Engineer: The target is a putative transcriptional regulator from Acidilobales: MSENIPTKEGIYERDKVLYVIGPKAIAKVSSALASDTRAKILSILQKGPADLEDLANLVNQSKANVSSQIRRLEEVDIVRSKYSPGQRGIKKIVELMVNKMVMVISPDKMQEAQEKDLI

The starting nanobody, numbered sequentially along its chain, is: QVQLVETGGGLVQPGGSLRLSCTASGFTVDPYLEYWVRQAPGKGLEWLSGILAFGLFISYARSVKGRFTISRDNAKNTLYLQMNSLQPDDTAVYFCVKSSRGPRVLEILKYWGQGTQVTVSS

In silico complex, binder last:
Amino acid sequence: MSENIPTKEGIYERDKVLYVIGPKAIAKVSSALASDTRAKILSILQKGPADLEDLANLVNQSKANVSSQIRRLEEVDIVRSKYSPGQRGIKKIVELMVNKMVMVISPDKMQEAQEKDLI
Amino acid sequence: QVQLVETGGGLVQPGGSLRLSCTASGFTVDPYLEYWVRQAPGKGLEWLSGILAFGLFISYARSVKGRFTISRDNAKNTLYLQMNSLQPDDTAVYFCVKSSRGPRVLEILKYWGQGTQVTVSS
């Protein structure tokens, strides 16, 4: 395994790659992805950043609902949002943080990484 | 310089049809989101339908799904809205909107046409 792969269970973003290490992290990320609405949001965002209003319109949901969906994706580091000035006040702009996910299930890597950290 | 020109509005009887066109010129960046909105007299803006990534994703508001069809001619850089089964409450000024990326990181610029009037009455 590459020395760049994280060594402890968790969710890590590095260079536009999401490393999902261990069964608990995988369950958390999988739960965040298990939604038709969130999948549509990701499909839109792979084309580029979008403001919250456009996302809501494109997926036929309220701004409040989409904002909640974005927060769930942010909690696992798949997207991020920033506020930017717009033509009519402040806009919430959403973008993908990652292009790729790597899920590591192996207990051997978790054990090996943990032993290495104790030394 | 970016110019959006809307055409195809007018007066139509209830149950009639119109096709709106929106042609962009001077666009130096790929518009990845294009959509139609309308504003009825004394009301706010209502989003109707949008095309993302030259047609890869199309969405409709519930109020117009089944009656309106959005499409795009990529060669002519023209956005269309086919409106069927028009009713008096479809009376509004219809605007096309195109998004482009601005010069700053995460900046999104939206360009609006001047609007075209659609009037549905007997």

Analyst: All structures, and all verdicts on whether binding rises, falls or holds, are computed rather than measured.

Engineer: Is the binder replacement Ile108→Phe tolerated without loss of affinity?

Analyst: No, predicted affinity is lost. In the parent sequence, this CDR3 isoleucine rests against target Ala50 and Ile93. The candidate has no reliable pose, so I can only infer that an aromatic ring fits that spot poorly.

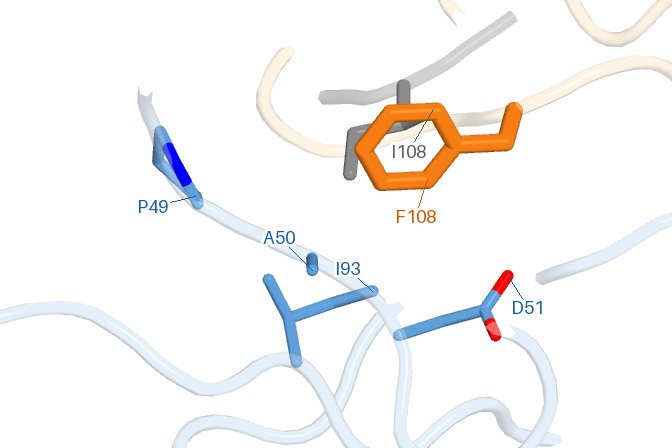
Ile108→Phe near target Pro49, Ala50, Asp51 and Ile93, with the old side chain gray, the new one orange and target residues blue. Each close-up shows one of several predicted models, with close polar atoms joined by dashes; the text follows the consensus of the predictions, so the two can differ.

Engineer: How does Ser59→Ile compare with the parent sequence?

Analyst: It probably underperforms it. Ser59 in CDR2 touches target Leu58 and hydrogen-bonds to its backbone. The new arrangement is uncertain, but isoleucine has no hydroxyl and may offer nothing to make up for that bond.

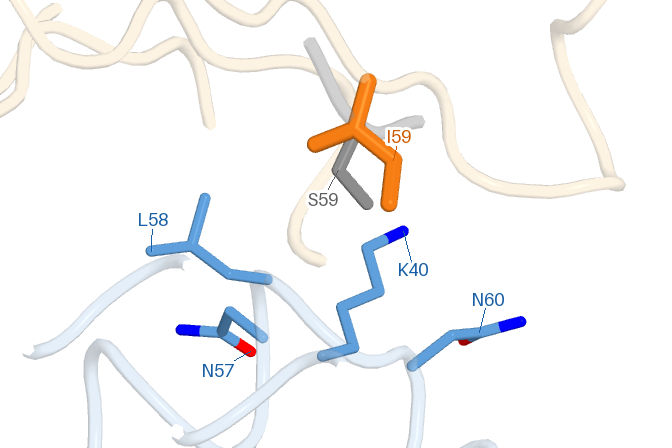
Ser59→Ile beside target Lys40, Asn57, Leu58 and Asn60.

Engineer: Would you expect Arg101→His to help the binder engage the target?

Analyst: No, predicted engagement seems unaffected. Arg101 in CDR3 only grazes target Lys47, Gly48 and Pro49. Histidine settles against Gly48 and Pro49 and hydrogen-bonds to the Pro49 backbone, while binder Tyr32 gains a bond to target Asp54. The added contacts bring no clear advantage, so arginine stays.

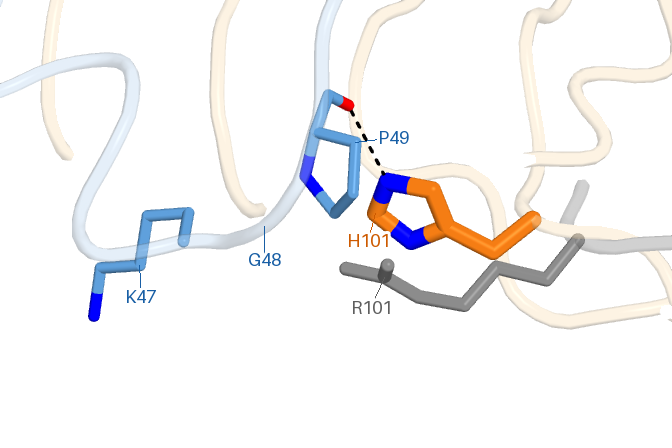
Arg101→His beside target Lys47, Gly48 and Pro49.

Engineer: Suppose Tyr35→Gly were present. Would this become a poorer binder?

Analyst: Yes, a far poorer one is predicted. Tyr35 in CDR1 only brushes target Asp54, which hardly explains so large a drop, and the candidate cannot be placed reliably. Removing the ring may deprive neighbouring binder residues of support.

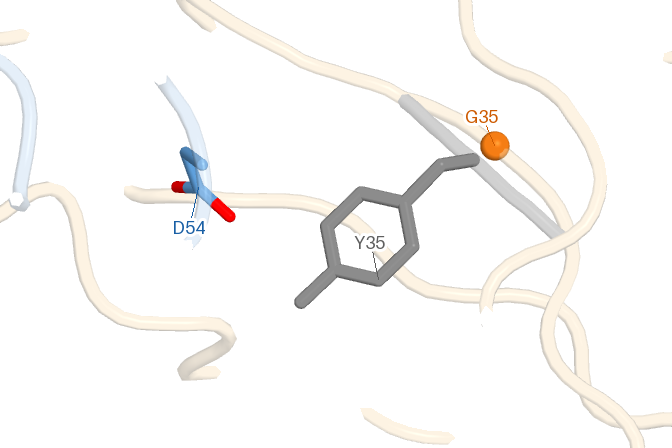
Tyr35→Gly overlaid on the parent sequence's pose, with target Asp54.

Engineer: Does Ser59→Tyr cost us anything in binding?

Analyst: No cost; predicted binding holds. Tyrosine gives up the hydrogen bond to the target Leu58 backbone but lies against Leu58 and Lys40. Binder Tyr32 gains contacts, while binder Phe57 loses target Ile44 and Leu58. These shifts may cancel out, and the parent sequence keeps serine.

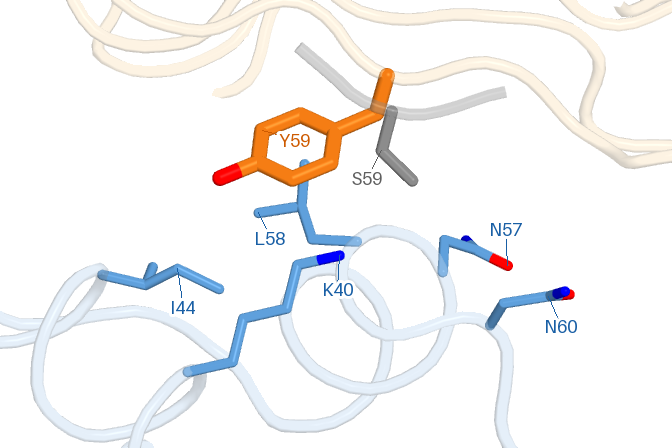
Ser59→Tyr among target Lys40, Ile44, Asn57, Leu58 and Asn60.

Engineer: Can the binder take Ser99→Arg without losing affinity?

Analyst: No, computed affinity falls sharply. Ser99 in CDR3 lightly touches target Asp54. A positive charge might seem suited to that acidic neighbour, yet no dependable pose emerges. Perhaps the site cannot accommodate such a long, charged side chain.

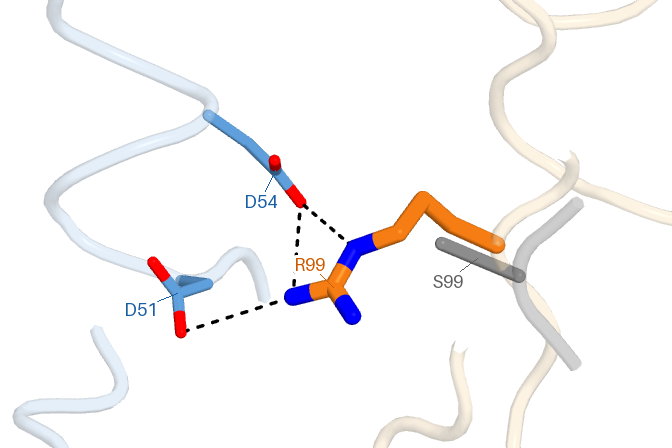
Ser99→Arg near target Asp51 and Asp54.

Engineer: Evaluate Ser59→Asp against the parent sequence.

Analyst: It probably underperforms, and its pose is unresolved. A charged aspartate cannot donate serine's hydrogen bond to the target Leu58 backbone. Tyrosine manages without that bond, so aspartate presumably lacks the compensating packing.

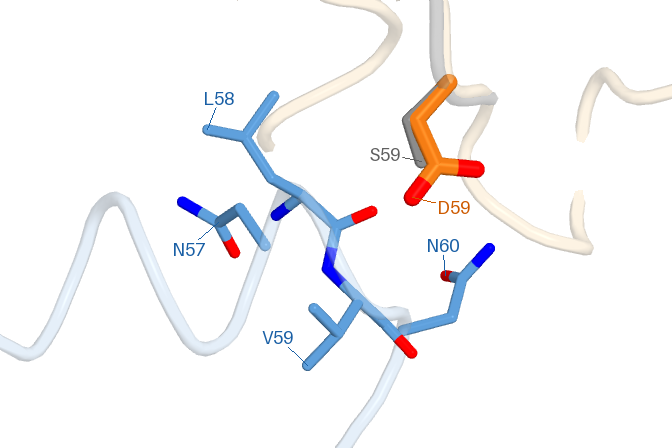
Ser59→Asp overlaid on the parent sequence's pose, with target Asn57, Leu58, Val59 and Asn60.

Engineer: Should Arg101→Glu help engagement?

Analyst: No, it is expected to hinder it severely. Arginine sits at the edge of target Lys47, Gly48 and Pro49, and the model cannot say where glutamate would lie. Since histidine is tolerated, introducing a negative charge seems a likelier problem than losing the positive one.

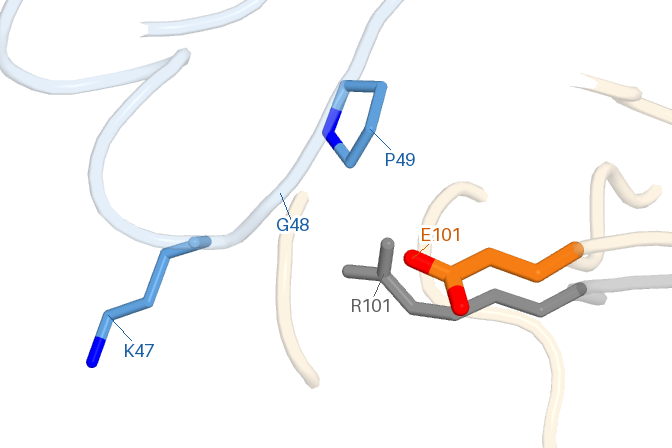
Arg101→Glu beside target Lys47, Gly48 and Pro49.

Engineer: With Leu33→Gln, would we have a poorer binder?

Analyst: Yes, a much poorer one, by prediction. Leu33 in CDR1 presses against Asp54 and Leu58 on a target helix. No trustworthy pose is available for the candidate, but a polar amide is plausibly a bad substitute in a leucine-to-leucine contact.

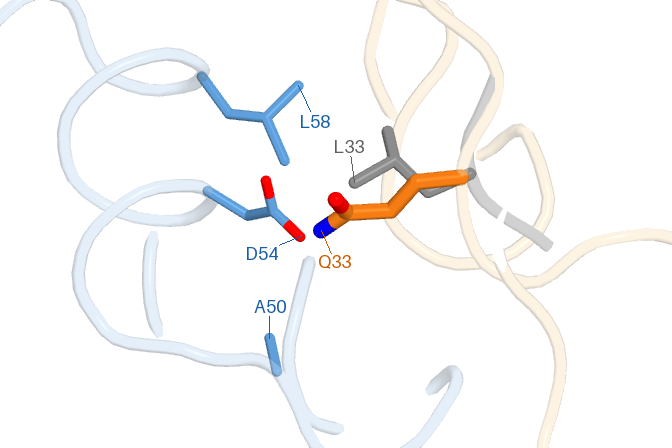
Leu33→Gln overlaid on the parent sequence's pose, with target Ala50, Asp54 and Leu58.

Engineer: Is there any binding cost to Leu33→Lys?

Analyst: Yes, a large predicted loss, again without a settled pose. Lysine could in principle pair with target Asp54, but it fares like glutamine. Together they suggest that this position needs nonpolar packing against target Leu58.

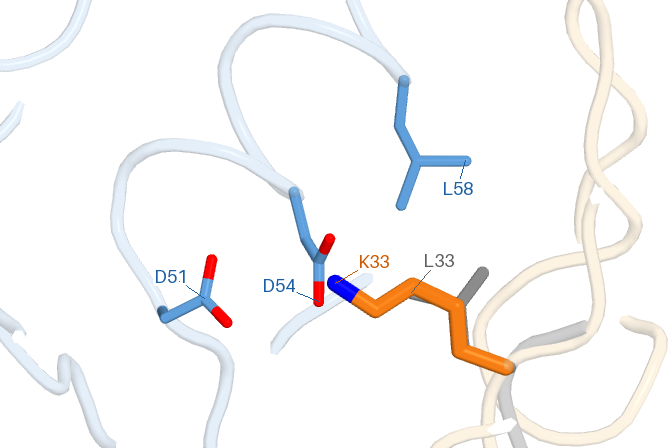
Leu33→Lys overlaid on the parent sequence's pose, with target Asp51, Asp54 and Leu58.

Engineer: Is Leu56→Ser tolerated without loss of affinity?

Analyst: Yes, and predicted affinity even improves, so this candidate becomes the parent sequence. Leu56 in CDR2 leans on target Lys47, whereas serine scarcely reaches it. The contacts do not explain the gain; a polar residue may simply suit this edge of the interface better.

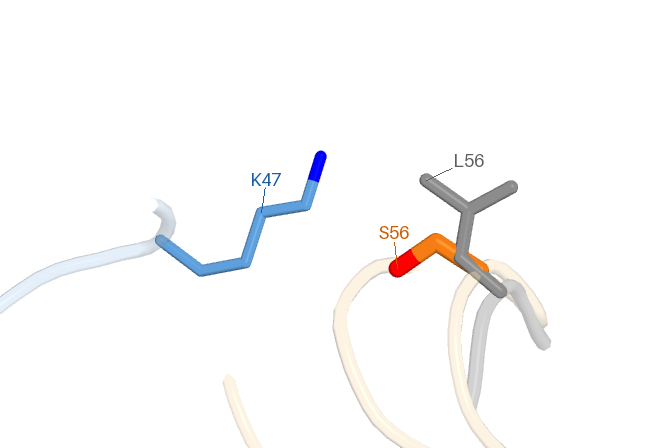
Leu56→Ser beside target Lys47.

Engineer: How does Ser99→His measure up to this new parent sequence?

Analyst: It probably underperforms it. Histidine turns serine's faint contact with target Asp54 into a hydrogen bond. However, binder Lys110 loses its salt bridge to that same aspartate, and binder Leu106 loses contact with target Glu95. The new bond may be worth less than what it displaces.

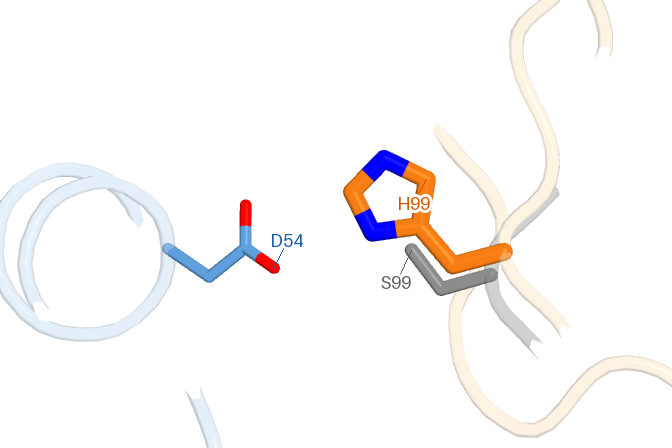
Ser99→His beside target Asp54.

Engineer: Would you expect Phe54→Asp in the binder to help?

Analyst: Yes, it is predicted to help, and it joins the parent sequence. This CDR2 phenylalanine has no consistent target contact, while aspartate meets target Lys47 and forms a salt bridge. That charge pairing probably outweighs the losses elsewhere, which include binder Leu52's contact with the same lysine and binder Arg62's bond to the target Asn60 backbone.

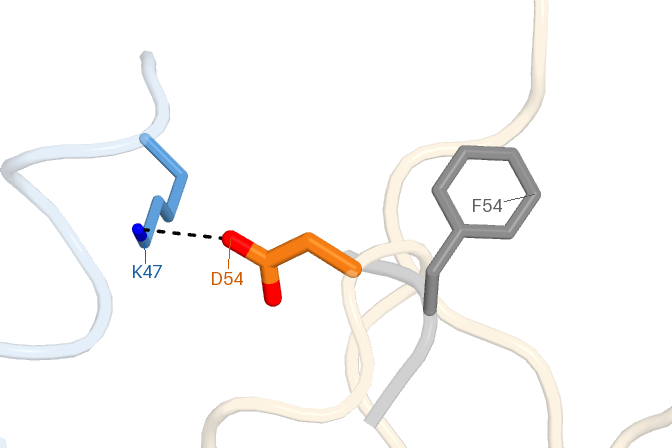
Binder Phe54→Asp beside target Lys47.

Engineer: Suppose Arg104→Glu were present. Would binding be poorer?

Analyst: No, it is modelled as about as good as before. Neither residue at this CDR3 position keeps in contact with the target, which may be why reversing the charge matters so little. Arginine stays.

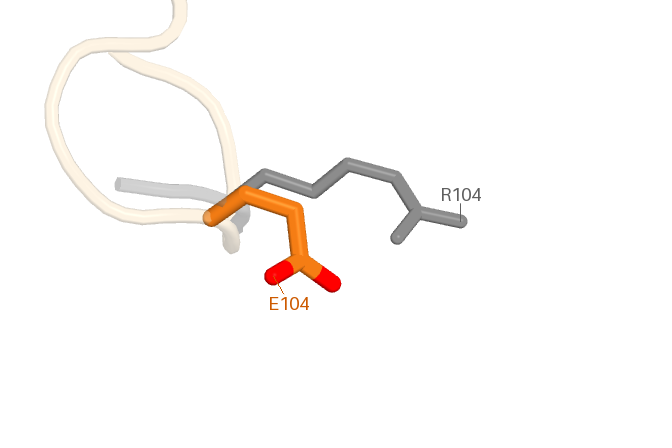
Arg104→Glu, with no target residue close enough to be drawn.

Engineer: Does Ser99→Leu cost us anything?

Analyst: No, it gains predicted binding and is carried forward. In the current parent sequence, serine hydrogen-bonds to target Asp54; leucine only skims it. Meanwhile binder Tyr32 trades target Ala50 and Asp54 for Lys47, Gly48 and a bond to the Pro49 backbone, and binder Leu33 loses its contact with target Asp54. The benefit may be indirect, with a nonpolar side chain settling the binder's loops in a way that arginine and histidine do not.

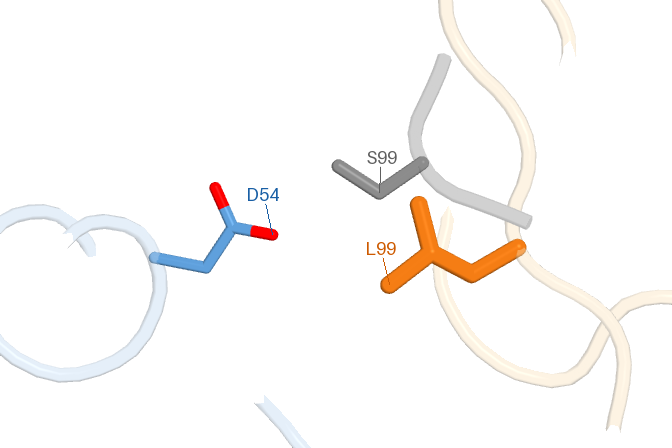
Ser99→Leu beside target Asp54.

Engineer: Is Phe57→Val tolerated?

Analyst: Yes, with predicted affinity about unchanged. Phe57 in CDR2 spans target Lys40, Ile44 and Leu58, while valine keeps only Ile44. At target Asn60, a hydrogen bond from binder Ser59 appears and one from binder Arg62 disappears. The full ring seems dispensable, but the parent sequence retains it.

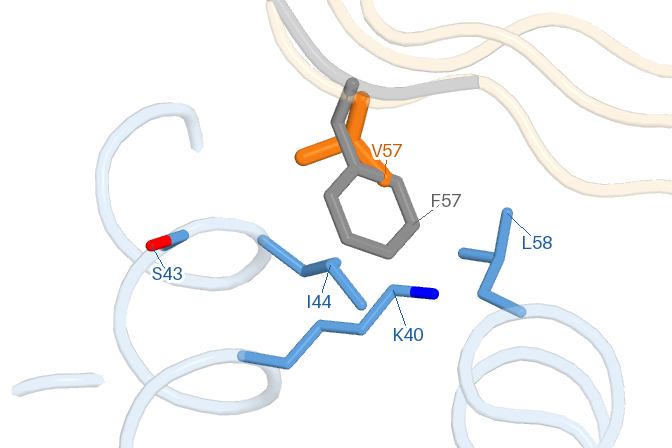
Phe57→Val near target Lys40, Ser43, Ile44 and Leu58.

Engineer: Evaluate how Ser56→Arg affects the binder.

Analyst: It probably matches the parent sequence, so serine stays. Neither side chain holds a steady target contact here. Binder Arg101 gains a salt bridge to target Glu95, while binder Val105 loses contact with target Arg80. The position appears to accept polar residues of quite different sizes.

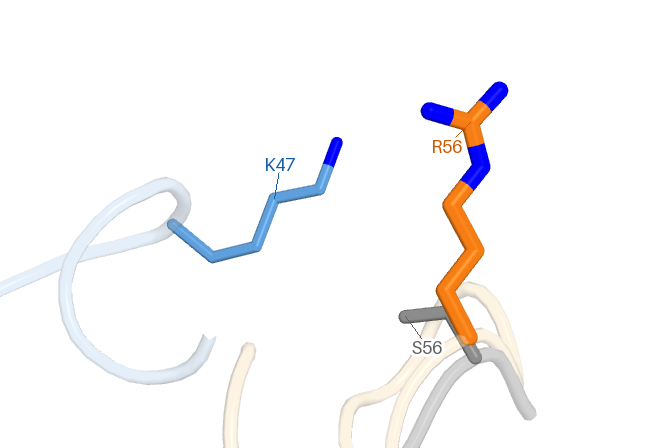
Ser56→Arg near target Lys47.

Engineer: Which candidate is best overall?

Analyst: The one combining Phe54→Asp, Leu56→Ser and Ser99→Leu. It is predicted to bind far better than the start, and its interface is modelled with confidence. Its sequence is: QVQLVETGGGLVQPGGSLRLSCTASGFTVDPYLEYWVRQAPGKGLEWLSGILADGSFISYARSVKGRFTISRDNAKNTLYLQMNSLQPDDTAVYFCVKLSRGPRVLEILKYWGQGTQVTVSS

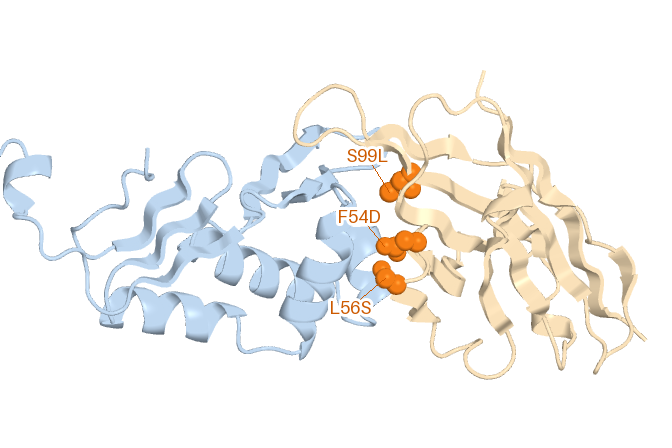
The final complex, with the target pale blue, the binder pale orange and side chains that differ from the start as orange spheres.

Engineer: What does this target want from a binder?

Analyst: The predictions favor nonpolar cover on two patches. On the target's helices, binder Leu33, Trp47 and Phe57 gather around Leu58, while binder Leu52 and Phe57 cover Ile44. On its strands, binder Leu106 and Ile108 meet Ile93 and its neighbours.

They also favor well-placed polar partners. Binder Asp54 pairs with target Lys47, and binder Lys110 with target Asp51 and Asp54. Binder Tyr35 hydrogen-bonds to target Asp54, and binder Tyr32 and Ser59 to the target backbone at Pro49 and Leu58, respectively. Of the residues tried, leucine does best at binder position 99, and polar ones at 56.

In the binder, the predictions argue against polar or charged residues at 33, glycine at 35, isoleucine or aspartate at 59, arginine or histidine at 99, glutamate at 101 and phenylalanine at 108. An opposite charge nearby on the target is not enough to justify a charged replacement; the side chain also has to suit the packing around it.